The target is the PTS lactose/cellobiose transporter subunit IIA from Xenorhabdus.

Target sequence: MNRESNILTPVALEIILNAGNAREKSEEAIQYAHKGDFANAHLSLKQARKMMLAAHHAQTEIIQKETQGENFHLDLLFIHAQDTLMTIRSELNLRKELINLYEFIHHMTNTSQ

Starting binder, a 77-residue minibinder: FFFFSSFYKNFLLKKLIKLLKAEAKKARKVMDSLGKEDKKKLVKKLISLVPAVVKILDDFSSEDSSFSSDDDDDDDD

Computed backbone of the complex, before any changes:
Amino acid sequence: MNRESNILTPVALEIILNAGNAREKSEEAIQYAHKGDFANAHLSLKQARKMMLAAHHAQTEIIQKETQGENFHLDLLFIHAQDTLMTIRSELNLRKELINLYEFIHHMTNTSQ
Amino acid sequence: FFFFSSFYKNFLLKKLIKLLKAEAKKARKVMDSLGKEDKKKLVKKLISLVPAVVKILDDFSSEDSSFSSDDDDDDDD
């Protein structure tokens, strides 16, 4: 029977932290793209993707341990972490498309001269 | 309640991604054949999409920070 402390709680917090950091880096990437600095925009996106991969890895480790026979008690915090991860991944994908659009527009205005 | 908010946000984000991809694809198809004035109109239209999408993303981030911060101050941390 699960008690007040849940071994999933540190994992949930790690997921939320890494996903939040990824969101912050993707917001920085947009600011670089707005200024026309696409090299740093893409670098910030790469950093955001690495943080998202870290969050996903933490999730995958739990799934692998369950497959190996470990039992976990899911709680609302861990479910919230999963929802947060999914949402921020989608936000990152949208910011990537926005940056691609900024870059396309920048290219159009420079080559149409 | 978390589930409904996350599903709504995810659904909206996926729709916006499809919209941006579609508009960019249309623009790429026609840009080289457009005259100077029509190019300016197209650029204006594309630029006008960005602030609306950025505002939606900012609203999501602001909402999550306030909500997340309150939840994360619990002893469960």

Every structure and binding effect described here is computed, not measured.

Are F60M and D77S bad news for the binder?

Result: Yes, predicted binding suffers badly. F60 only grazes the target's R23 and E91, and D77 sits in a loop without lasting target contact. The variant cannot be placed reliably on the target, which those sparse contacts do not explain. The starting design remains the running best.

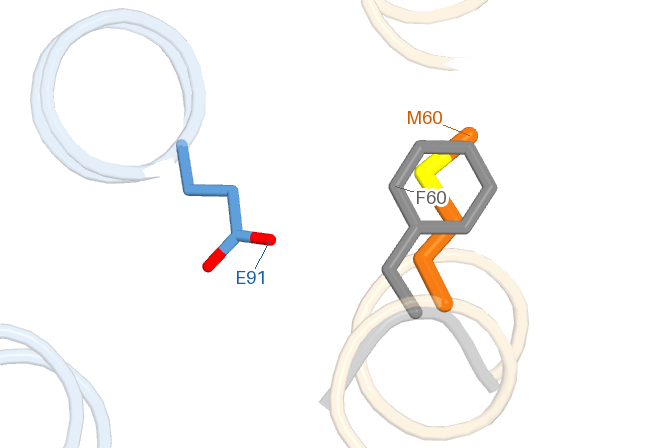
F60M near the target's E91, with the old side chain gray, the new one orange and target residues blue. These views use one predicted model apiece and draw its polar contacts as dashes; a bond that most other predictions lack is treated as absent in the text.

Do S6A and N10E make the binder bind better?

Result: Yes, predicted binding goes up, and this variant becomes the running best. In the binder's first helix, A6 rests against the target's D83 as serine did. E10 keeps asparagine's contact with the target's M86 and hydrogen bond to S90, but loses the bond to M86's backbone. Elsewhere, the binder's F60 settles against E91, while its K9 loosens from T87. Alanine and glutamate both favor helices, so a steadier helix may be the benefit, though neither can claim it alone.

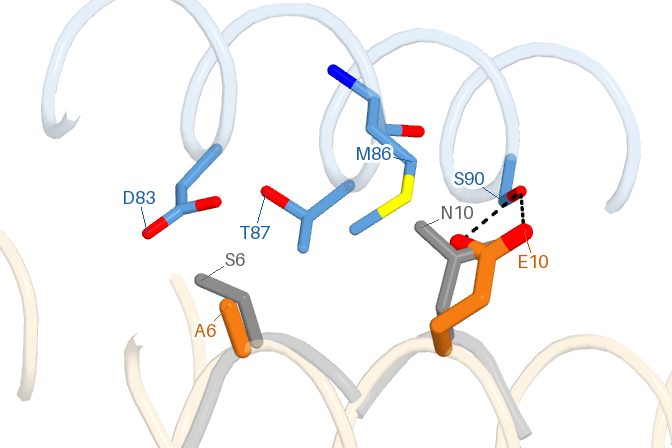
N10E and S6A with the target's D83, M86, T87 and S90.

Do F1L and S61D hurt binding?

Result: Yes, predicted binding is much worse, and both are dropped. F1 has no consistent target contact, but S61, in the second helix, touches the target's R23 and hydrogen-bonds to E27. The variant has no dependable modelled position. Aspartate would put a negative charge beside E27, making repulsion a plausible contributor.

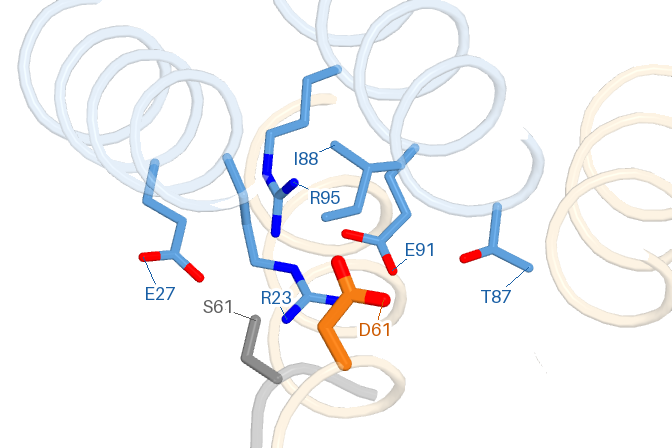
S61D near the target's R23, E27, E91 and R95, with the variant overlaid on the earlier design's pose.

Are V50I and S61K favorable changes?

Result: Yes, predicted binding improves, giving a new running best. V50 lies against the target's L98 and Y102, whereas the larger isoleucine meets L101 and Y102. K61 touches the target's R23 and E27, replacing serine's hydrogen bond with a salt bridge to E27, although the binder's D64 loses contact with R23. Either fuller hydrophobic packing or the paired charges could account for the gain.

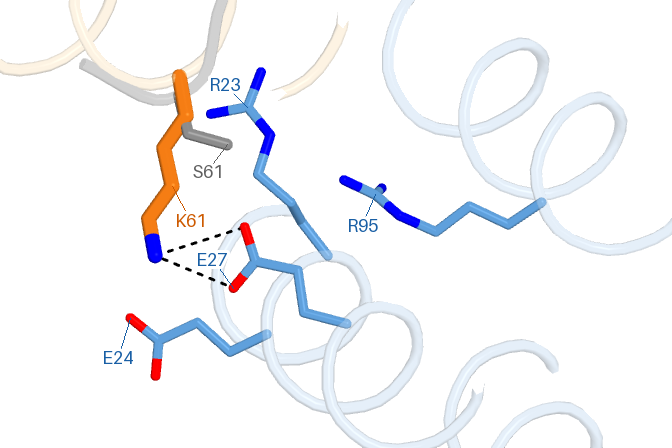
S61K with the target's R23, E24, E27 and R95.

Does binding rise after R28K and L57M?

Result: No, it is predicted to fall, so neither is kept. K28 still touches the target's F104, and M57 retains leucine's neighbors on the target, E91, L94 and R95. The visible losses are elsewhere: the binder's E10 gives up its hydrogen bond to S90, and its L20 slips off L94. Even conservative substitutions may shift how the helices sit.

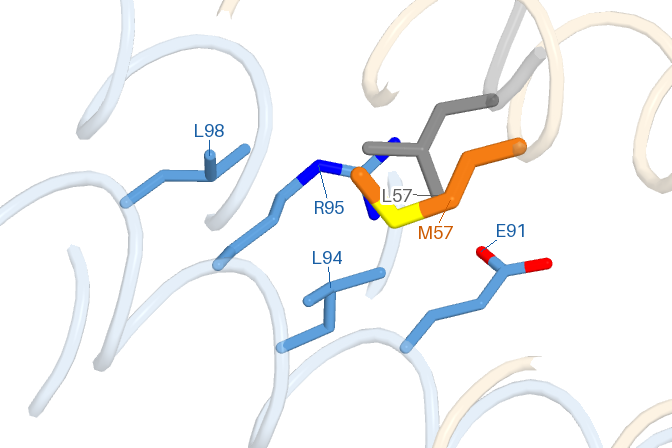
L57M with the target's E91, L94, R95 and L98.

Do F2A and K61W spell trouble?

Result: Yes, expected binding drops sharply, and the running best stands. F2 only brushes the target's D83, while K61 touches R23 and forms the salt bridge with E27. No convincing complex emerges for the variant. Bulky, uncharged tryptophan cannot make that bridge, a likely cost, though losing the phenylalanine may matter too.

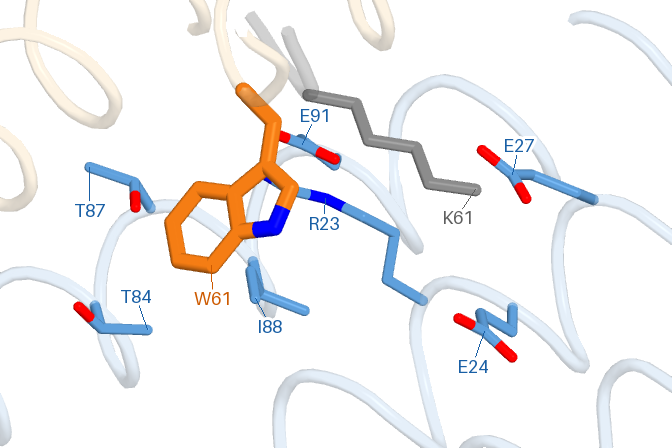
K61W near the target's R23, E24, E27 and E91, with the variant superimposed on the earlier design's pose.

Do V43T and I50Q strengthen binding?

Result: No, modelled binding is far weaker, and both are discarded. V43 sits against the target's M108, but threonine only skims I105 and T109. Q50 keeps isoleucine's contact with the target's Y102 and adds a hydrogen bond to H34, yet loses L101. The binder's L46 also leaves F104. The new bond apparently cannot make up for putting polar groups on a largely hydrophobic surface.

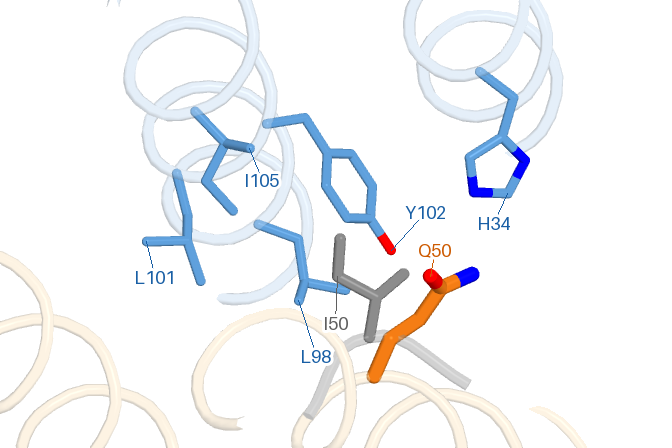
I50Q with the target's H34, L98, L101, Y102 and I105.

Do K9W and V43A harm the binder?

Result: Yes, predicted binding declines steeply, so neither carries forward. K9 lightly touches the target's T87, and tryptophan finds no lasting partner. A43 trades valine's firm contact with M108 for glancing ones with the target's I105, M108 and T109. The binder's I50 gains L98, but its L20 loses L94. As with threonine, position 43 loses its grip, here probably because alanine is too short.

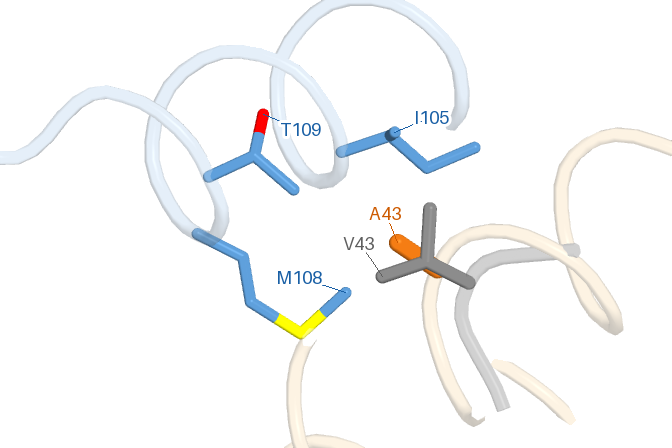
V43A with the target's I105, M108 and T109.

Would I47S and F60K be welcome changes?

Result: No, they are predicted to be strongly unfavorable and are set aside. I47 nestles against the target's I105, while F60 makes only faint contact with R23 and E91. The variant's placement is uncertain. Serine would remove a hydrophobic contact, but both variants that replace F60 fare badly, so that ring may matter more than its contacts suggest.

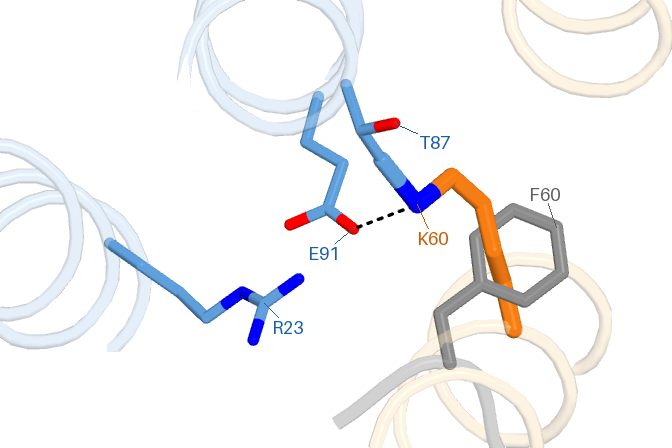
F60K near the target's R23, T87 and E91.

Does binding increase with A27M and K36S?

Result: No, computed binding falls a long way, and the running best is unchanged. The binder's small A27 fits against the target's F104. In the variant, the binder adopts a different pose, with M27 meeting L101, Y102 and I105 instead. Neither lysine nor serine at position 36 holds a target contact. Methionine may simply be too large for the original fit.

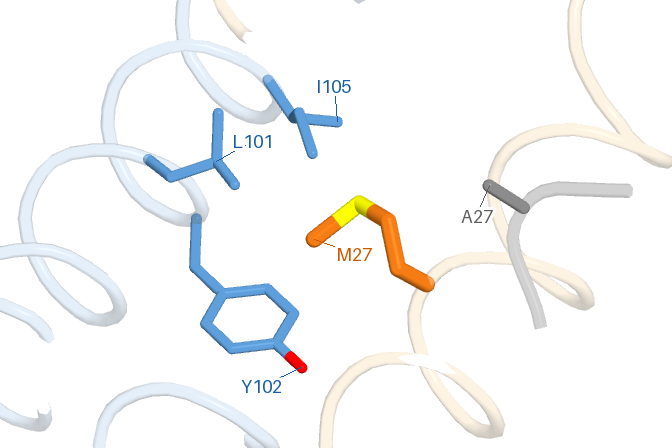
A27M with the target's L101, Y102 and I105, with the old binder overlaid on the new pose.

Are R28L and L46I bad news?

Result: Yes, predicted binding suffers heavily, and both are left behind. R28 leans on the target's F104, and L46 fits among L101, F104 and I105. The variant finds no reliable binding arrangement. Both substitutions disturb the surroundings of F104: leucine lacks arginine's reach and charge, and isoleucine branches closer to the backbone than leucine. Shape may count here as well as hydrophobicity.

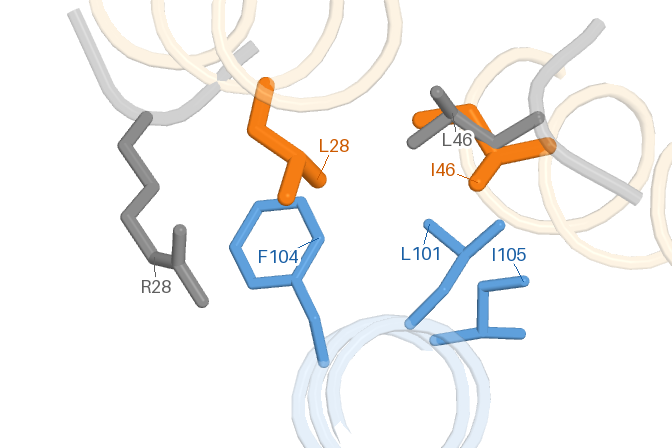
L46I and R28L near the target's L101, F104 and I105, with the variant laid over the earlier design's pose.

Do A6P and K61I give better binding?

Result: No, the variant is expected to bind far worse and is not kept. A6 contacts the target's D83, and K61 pairs with E27. With both replaced, the binder's position is unresolved. Proline tends to break helices, and isoleucine cannot form a salt bridge, so either could be responsible.

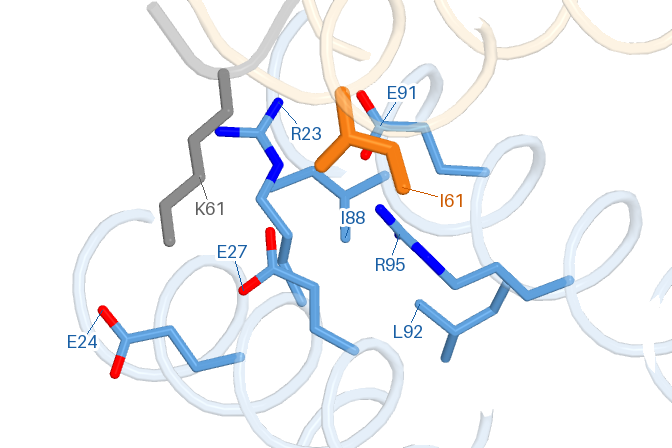
K61I near the target's R23, E27, E91 and R95, with the variant overlaid on the earlier design's pose.

Do F1R and L57E weaken binding?

Result: Yes, greatly in the prediction, so the running best holds. In that design, F1 touches the target's L76, and L57 lies against E91, L94 and R95. The variant yields no trustworthy complex. Both substitutions put charges in place of hydrophobic contacts, and glutamate could be repelled by E91 despite having R95 nearby.

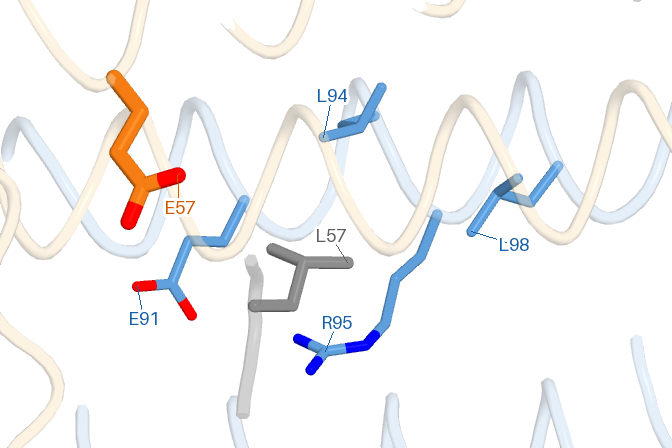
L57E near the target's E91, L94, R95 and L98, with the variant superimposed on the earlier design's pose.

Do M31E and V43P work in the binder's favor?

Result: No, they are predicted to be very unfavorable, and neither stays. M31 covers the target's F104 and M108, and V43 also meets M108. The variant cannot be positioned with any certainty. Glutamate would bring charge onto this hydrophobic patch, while proline could distort the second helix.

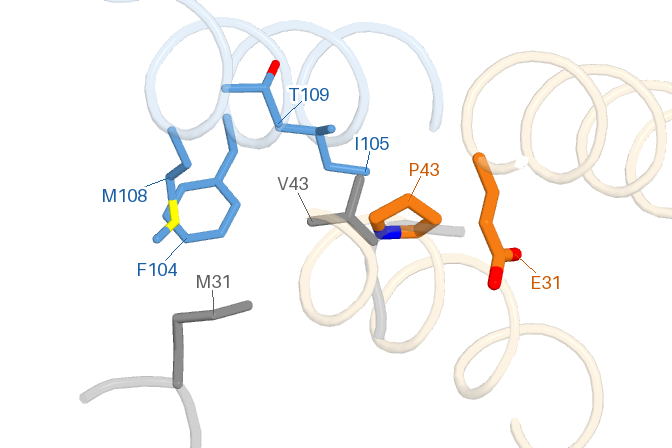
V43P and M31E near the target's F104, I105, M108 and T109.

Does binding rise after L20F and K36Y?

Result: No, predicted binding falls sharply, and both are dropped. L20 tucks against the target's L94, E97 and L98, whereas K36 has no regular partner there. No clear binding pose emerges. A rigid ring may crowd leucine's space, but both variants that replace K36 do poorly, so its role remains open.

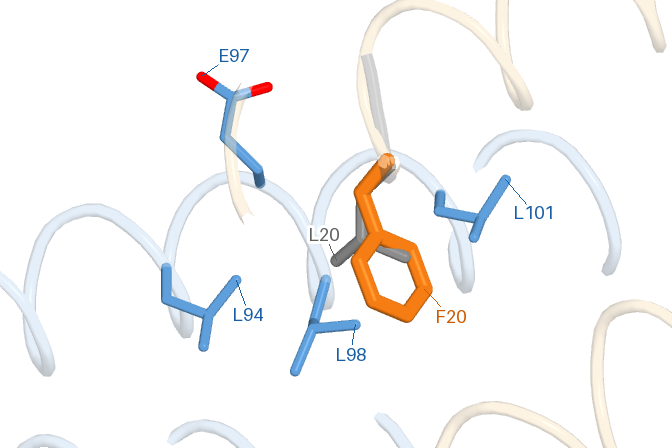
L20F near the target's L94, E97, L98 and L101.

Are A24R and S68D bad news for binding?

Result: No, predicted binding rises, and this variant becomes the running best. Neither A24 nor S68 has a lasting target contact. From the first helix, R24 now forms a salt bridge with the target's E97 and lies against N100 and F104. D68, in the second helix, merely grazes H80. Arginine's reach and charge make it the likelier contributor, although it is not tested alone.

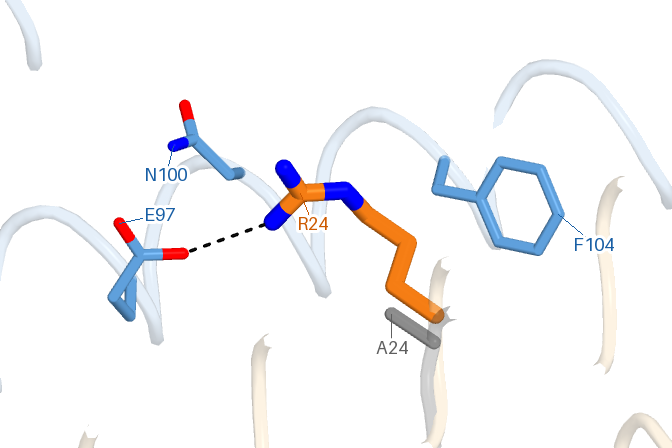
A24R with the target's E97, N100 and F104.

This variant is the best overall. It carries S6A, N10E, A24R, V50I, S61K and S68D, has a confidently modelled interface, and is predicted to bind far better than the start.

Final binder: FFFFSAFYKEFLLKKLIKLLKAERKKARKVMDSLGKEDKKKLVKKLISLIPAVVKILDDFKSEDSSFDSDDDDDDDD

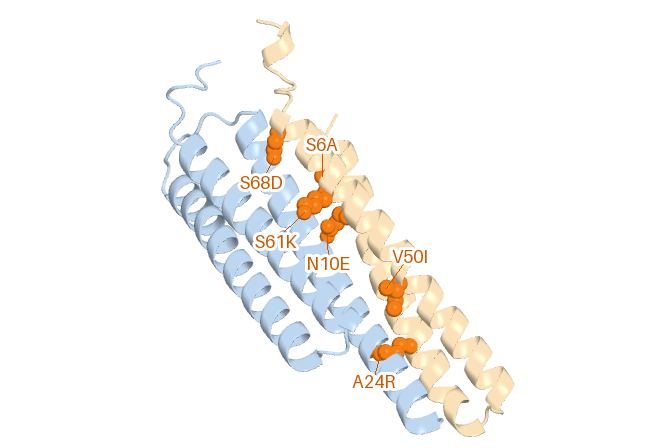
The whole final complex, with the target pale blue, the binder pale orange and side chains that differ from the start as orange spheres.

What does this target want? The predictions favor two helices that cover its L94, L98, L101, Y102, F104, I105 and M108 with well-fitted hydrophobic side chains. On the binder, that means leucines at 16, 20, 46 and 57, isoleucines at 17, 47 and 50, valines at 43 and 53, methionine at 31 and a small alanine at 27.

Around that core, they favor long, positive side chains: the binder's R24 and K61 pair with the target's E97 and E27, and its R28 rests on F104. The binder's D64 pairs with the target's R23, its A6 sits against D83, and its E10 hydrogen-bonds to S90.

Since every substitution comes in a pair, the cautions are inferences. The predictions discourage polar or undersized residues in the core, extra bulk at binder positions 20 and 27, prolines in the helices, and acidic or hydrophobic side chains at 61. They also favor leaving the binder's F1, F60 and K36 alone, despite their modest or absent contacts.